The target is a DUF6894 domain-containing protein from Sphingomonadales.

Target sequence: MMPAFYFHLRGDEYHVPDLTGQEWPDEMEARREAERLAAELVDTARLAGGLPRGGTIEVLDADQRPILTLPLQSGERK

Starting nanobody, numbered sequentially along its chain: DVQLQESGGGLVQAGGSLRLSCAASGSTSRIIFRGWWRQAPGKEREFVARIFSKGGTELADSVKGRFTISIDSAENTLALQMNRLKPEDTAVYYCFALTFPAYWGQGTQVTVSS

Structure prediction before any mutation:
């Protein structure tokens, strides 16, 4: 019943496709989840040397339509 | 969940070599990077080396030319080849994988005697 959204990670050094997806009530809730994931990844990566610059989370819906793209900014590597 | 298990630590004379391994088990499909960090007594955890999902590597300046990081994809095993070891390389070495969520191993002791 709830639509599915796919949270892909992209950057110069990594590409991590989301082949499973997550169900959320709408695009607003999927956006909030992407913002939470981005913040969590950046914070966690700080413990391990940070993320390289230029990475993003790209959120697609089930029809592969882009919903949003958020930057992933390194906490340690400027 | 991902479980990380380090092995290969031990006591070695200065100038010697060791090879550390980190076996990953569980769901490892979404790893951004994995690598090695070390912590000597009384010091903060320090970056040693990491390898990204696209294969790029980064090594700390203090170990460049002496250490090599690699992945054995057949065994899903991260390796750290440590050559020309020095007493200052003495530390507990931790394996790390950044995924959703992040995982640390329990650590393996490396002691380099002069």
């Amino acid at each position: 019943m709830m639509p599915a959204f796919y949270f892909h990670l992209r950057g110069d050094e990594y590409h991590v496709p989301d082949l499973t997806g997550q169900e959320w009530p709408d695009e607003m809730e999927a956006r909030r989840e992407a913002e939470r994931l981005a913040a969590e990844l950046v914070d966690t990566a700080r413990l391990a040397g940070g993320l390289p610059r230029g990475g993003t989370i790209e959120v697609l819906d089930a029809d592969q339509r882009p919903i949003l793209t958020l930057p992933l900014q390194s906490g340690e590597r400027k | 969940d991902v479980q990380l298990q380090e092995s290969g630590g031990g006591l070695v004379q200065a100038g010697g070599s060791l090879r550390l391994s980190c076996a990953a088990s569980g769901s490892t499909s979404r790893i951004i990077f994995r690598g090695w960090w070390r912590q000597a007594p009384g010091k903060e955890r320090e970056f040693v080396a990491r390898i990204f999902s696209k294969g790029g590597t980064e090594l700390a300046d203090s170990v460049k030319g002496r250490f090599t990081i690699s992945i054995d994809s057949a065994e899903n095993t991260l390796a750290l080849q440590m050559n020309r070891l020095k007493p200052e390389d003495t530390a507990v070495y931790y394996c790390f994988a950044l995924t959703f969520p992040a995982y640390w191993g329990q650590g393996t002791q490396v002691t380099v005697s002069s």

All structures and binding effects described here were predicted by computer, not measured in a laboratory.

Our model estimated that I32Q and S53D, made together in the starting nanobody, sharply diminished binding. In CDR1, I32 had rested against target L9, Y14 and L41, while S53 in CDR2 had hydrogen-bonded to the backbone of target H15. The mutant could not be placed reliably. A polar glutamine probably suited that hydrophobic patch poorly, though the aspartate may also have contributed. The starting nanobody remained the template.

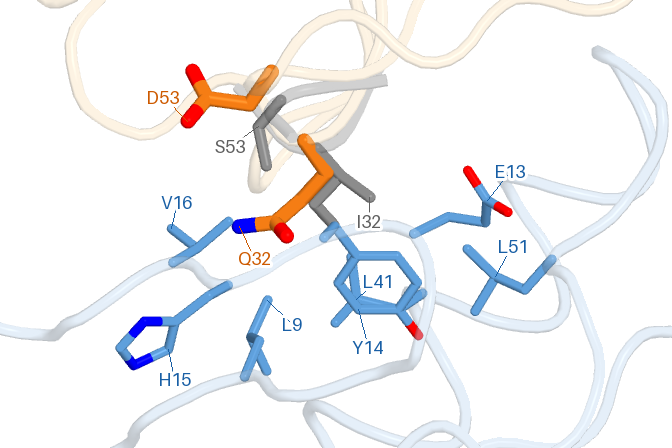
I32Q and S53D overlaid on the earlier pose near target L9, Y14, H15 and L41, with old side chains gray, new ones orange and target residues blue. Here and below, any dashes link polar atoms that lie close in one sampled model; the text follows the consensus of the predictions, so the two can differ.

The design carrying S53N was predicted to outperform the template. Asparagine kept the hydrogen bond to the backbone of target H15 and also packed against target Y14, which plausibly explained the gain. This design became the template.

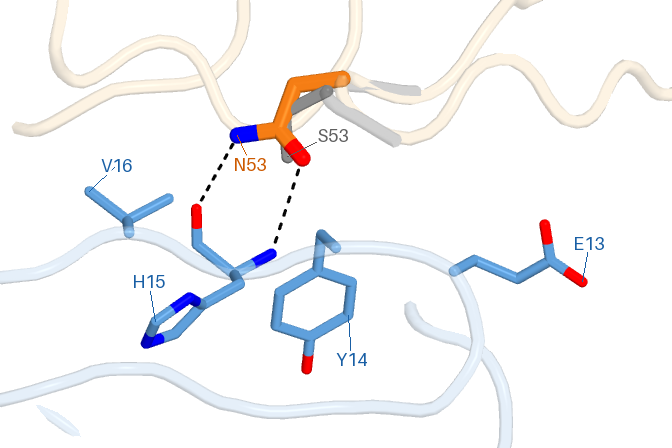
S53N beside target Y14 and H15.

The model suggested that R30V with L98K left affinity far lower than before. R30 in CDR1 had leaned on target V16, and L98 in CDR3 on the helical target residues L41, T44 and A45. No dependable pose emerged. A charge against that largely nonpolar surface was a likely cost, but the mutations were not separated, and both were dropped.

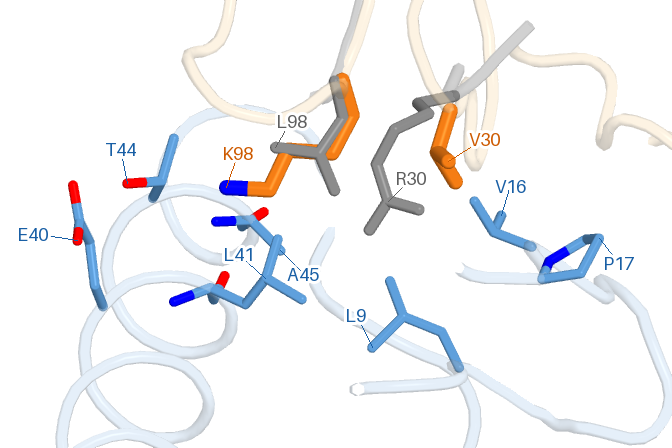
R30V and L98K overlaid on the earlier pose near target V16, L41, T44 and A45.

Per the model, binding after R30K and T99M moved neither up nor down appreciably. Lysine only grazed target V16, where arginine had packed, and methionine in CDR3 lost threonine's faint contact with target L41. Both positions appeared peripheral, and the template was unchanged.

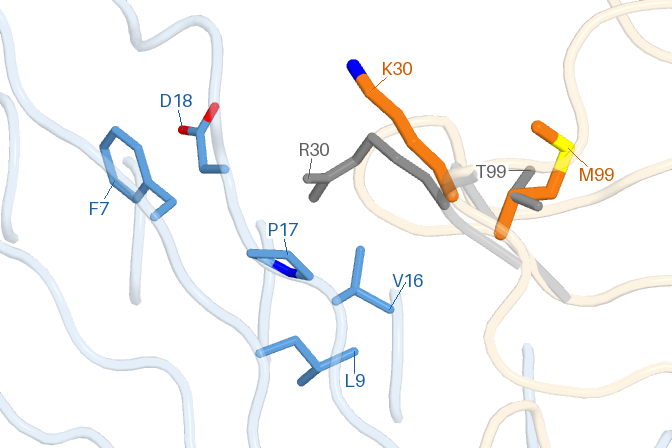
R30K and T99M, with target V16 and its neighbors.

We estimated that A102Q in CDR3 made little difference to binding. Alanine had just brushed target T44, and glutamine found no lasting partner. Binder R30 and framework W37 also lost their contacts with target V16 and A48, respectively, suggesting that these mattered little. The mutation was not kept.

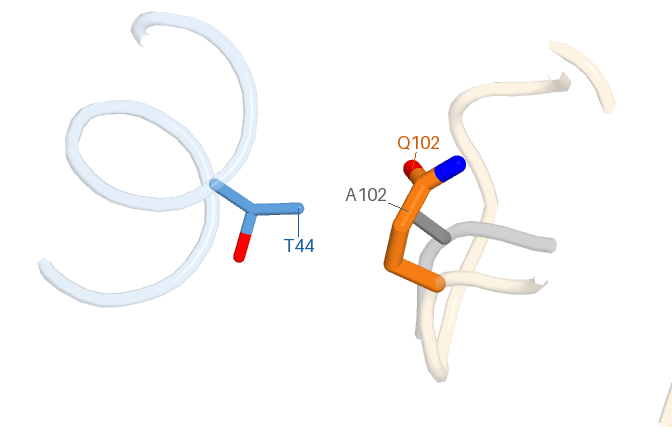
A102Q near target T44.

With F52D and F100Y, the binder was predicted to fall far short of the template. F52 in CDR2 had packed against target E13, Y14 and P52, and F100 in CDR3 against target L37 and L41. The resulting pose was too uncertain to read. Aspartate removed a ring and may have been repelled by target E13, while tyrosine added a hydroxyl near the leucines. Either could have been responsible, and neither was retained.

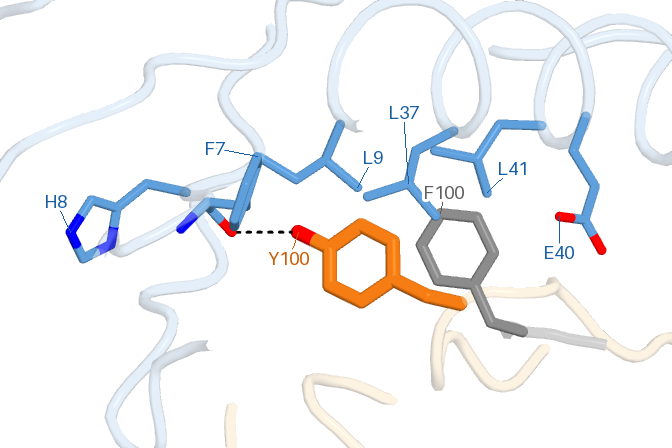
F100Y near target L9, L37 and L41.

Modelling put affinity much lower after F52I and N53R. Isoleucine still met target E13 and P52 but no longer Y14. Arginine touched target Y14 but lost the hydrogen bond to H15. Elsewhere, binder F33 gained target P52, while binder W37 and F100 lost target A48 and L37. A looser hold on the target's Y14–H15 strand may have driven the decline, and the template stayed.

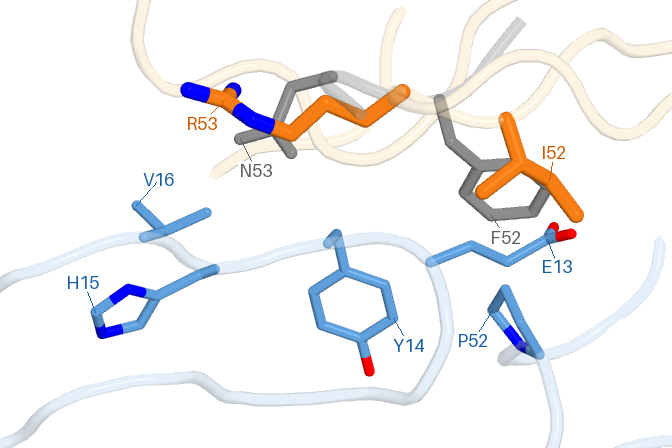
F52I and N53R beside target E13, Y14, H15 and P52.

After N53D and L98R, computed binding moved steeply downward. Aspartate preserved asparagine's contacts. Arginine formed a salt bridge with target E40 and still touched L41, but gave up T44 and A45; binder F33 picked up target L51. The lost helix packing was the more visible suspect, although the new charge at binder position 53 could not be excluded. Both mutations were discarded.

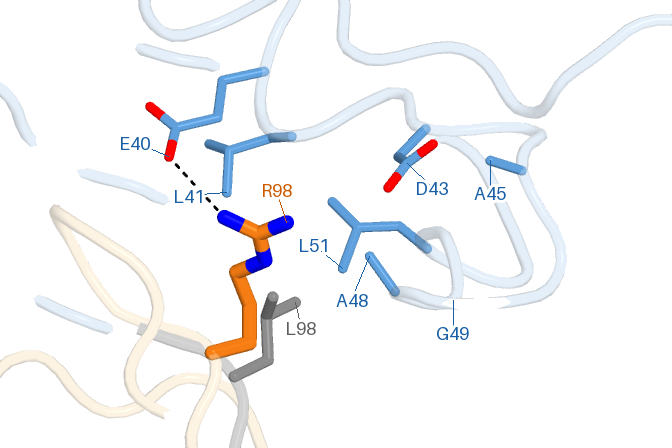
L98R near target E40, L41 and A45.

The model estimated that K54G in CDR2 weakened binding. Lysine had hydrogen-bonded to the backbone of target G11 and lain along target E13 and Y14. Glycine kept only the backbone-to-backbone bond with target E13, so the side chain appeared to add something beyond that pairing. K54 was retained.

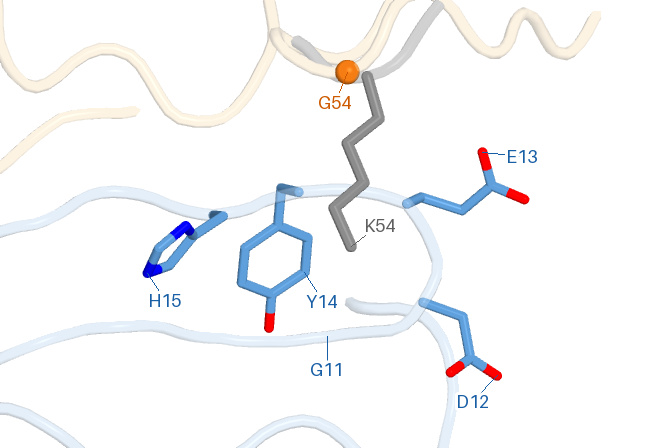
K54G beside target G11, E13 and Y14.

The F100W design roughly matched the template in predicted binding. The larger ring kept target L37 and L41 and reached L9. Binder A102 settled against target T44, while binder W37 lost target A48. The patch seemed to accommodate extra aromatic bulk without rewarding it, and phenylalanine stayed.

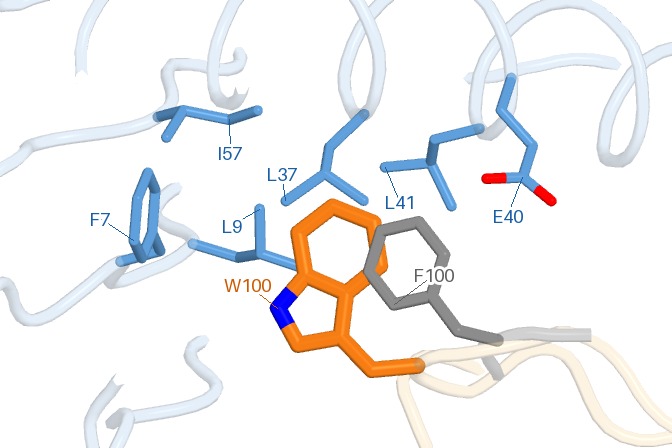
F100W among target L9, L37 and L41.

The model indicated that F33Y with K54Q lowered affinity. Tyrosine in CDR1 kept phenylalanine's packing on target A48, added G50, and hydrogen-bonded to both backbones. Glutamine preserved the contacts with target E13 and Y14 but, like glycine, lost the bond to G11. Binder F47, R50 and E58 came near target R77, giving packing, a like-charge approach and a salt bridge, respectively. Losing the lysine may have outweighed the additions, though its effect was not isolated here. The template stood.

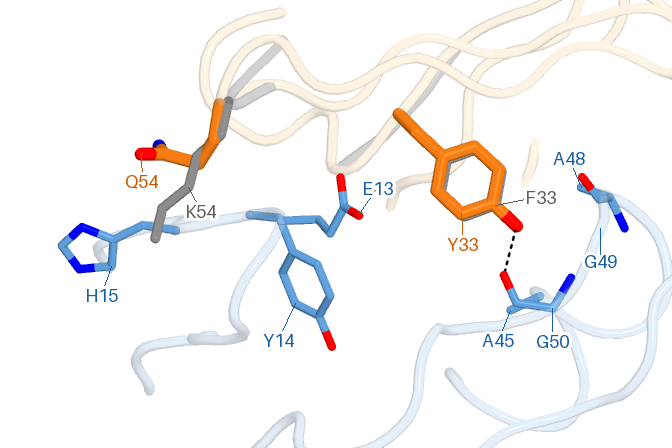
F33Y and K54Q with target E13, Y14, A48 and G50.

Following G56S and A102I, predicted binding moved upward. Serine in CDR2 only skimmed target E13, as glycine had. Isoleucine packed against target T44 and L47, where alanine had hardly reached and glutamine had found no hold. This nonpolar contact was the likelier source of the gain, which came despite binder E58 nearing the like-charged target E13. Both mutations entered the template.

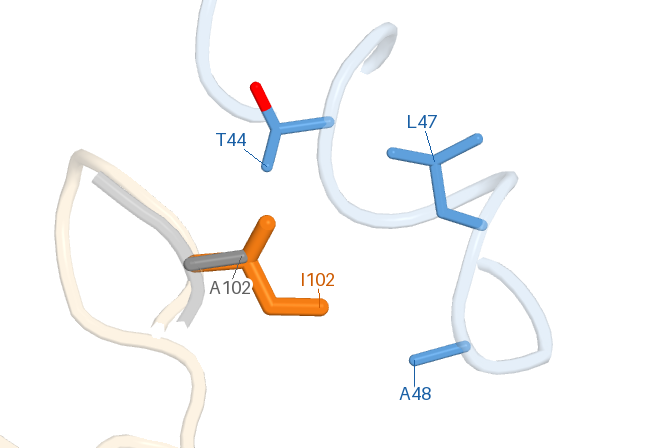
A102I beside target T44, L47 and A48.

Our model estimated that R50N and F52H, both in CDR2, greatly reduced binding. R50 had hydrogen-bonded to the backbone of target A48, G49 and G50, where the helix gives way to a loop, and F52 had covered target E13, Y14 and P52. The design had no trustworthy pose. Asparagine was probably too short to replace arginine, and histidine perhaps too polar to replace phenylalanine. Neither was adopted.

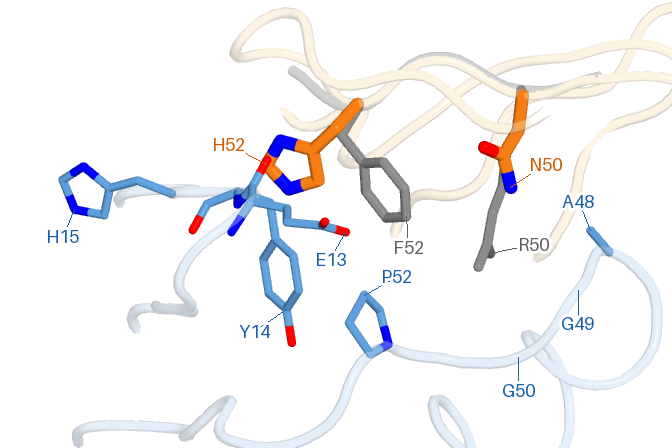
R50N and F52H overlaid on the earlier pose near target E13, Y14, A48, G49, G50 and P52.

The binder carrying F96L and P101I in CDR3 was predicted to surpass the template. Leucine packed on target A48 just as phenylalanine had, and isoleucine, like proline, scarcely met target T44. Binder R30 lost target V16, R50 lost its bond to target G49, and L98 lost target L41. The contacts did not explain the improvement. Both mutations were carried forward.

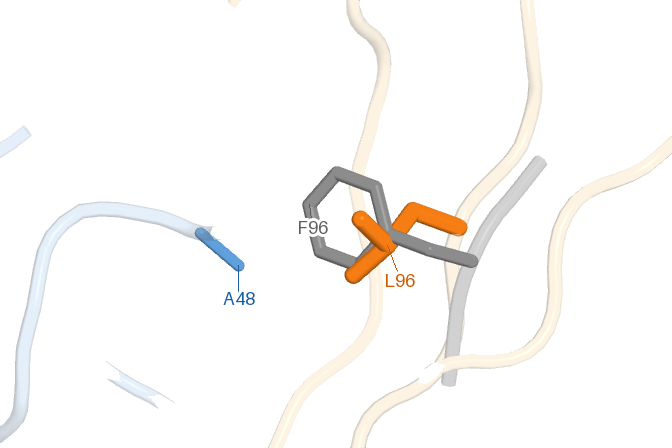
F96L beside target A48.

Modelled affinity was lower than before with R50H and F52Y. Histidine kept the bond to the backbone of target A48 but not G50, and tyrosine kept target E13 and P52 but not Y14. Binder F33 and I102 gained target L51 and A48, respectively, apparently without making up the difference. Either mutation could have caused the drop, and the template was kept.

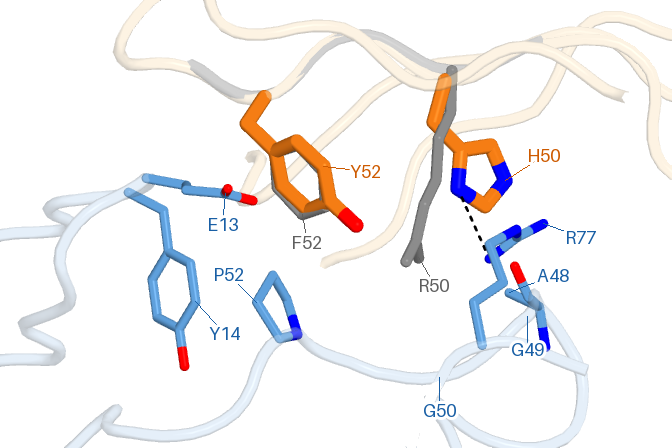
R50H and F52Y with target E13, Y14, A48, G50 and P52.

Per the model, L98W sent binding sharply downward. Leucine had by then packed only on target A45, whereas tryptophan reached target L41, T44, A45 and L51. Binder I32 gained target V16 and R50 regained target G49, but I32 lost target L41 and F100 lost its backbone hydrogen bond with target T44. The bulky ring probably displaced its neighbors, so broader contact came with a poorer fit. L98 was retained.

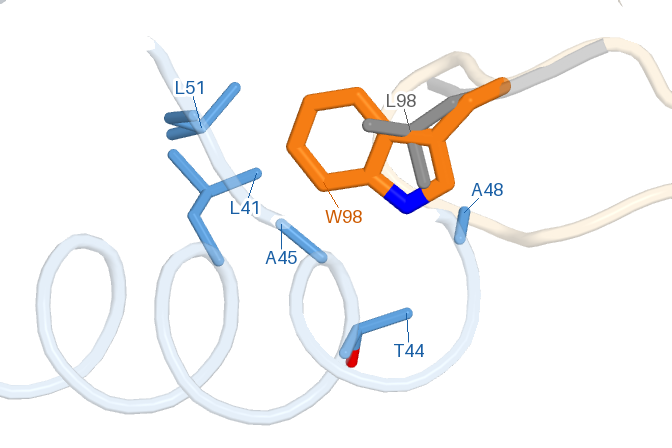
L98W among target L41, T44, A45 and L51.

The best design combined S53N, G56S, F96L, P101I and A102I. It had a confidently modelled interface and was predicted to bind far better than the starting nanobody.

Final sequence: DVQLQESGGGLVQAGGSLRLSCAASGSTSRIIFRGWWRQAPGKEREFVARIFNKGSTELADSVKGRFTISIDSAENTLALQMNRLKPEDTAVYYCLALTFIIYWGQGTQVTVSS

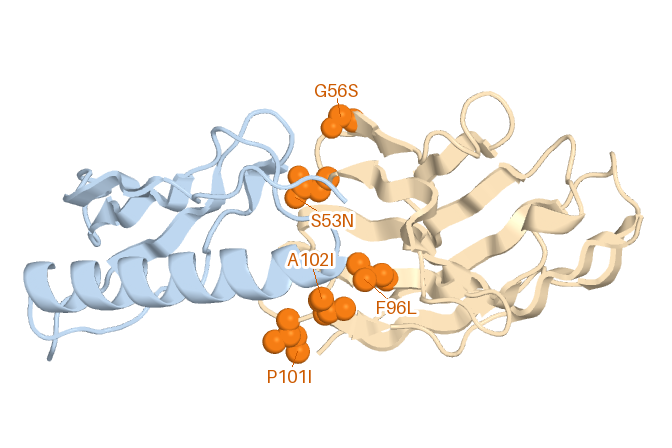
The final complex, with the target pale blue, the binder pale orange and side chains that differ from the start as orange spheres.

Overall, the predictions favored well-fitted nonpolar side chains against the target's helix and the adjoining patch. Binder I32 and F100 covered target L9 and L41, with tryptophan also tolerated at binder position 100. Binder L98 sat on target A45, F33 and L96 on target A48, and I102 on target T44 and L47. In CDR2, the predictions favored phenylalanine at 52 against target Y14 and P52, flanked by hydrogen bonds to the target backbone: a long arginine at 50 reaching A48 and G50, a neutral asparagine at 53 reaching H15, and lysine at 54 reaching G11.

The predictions argued against extra bulk at binder position 98 and against giving up K54. Designs with a charge at 53 or 98, glutamine at 32, or any tested replacement of R50 or F52 also fared worse, although that evidence came only from paired mutations. An added salt bridge or a wider contact surface was not enough to raise predicted binding when existing packing or backbone bonds were lost.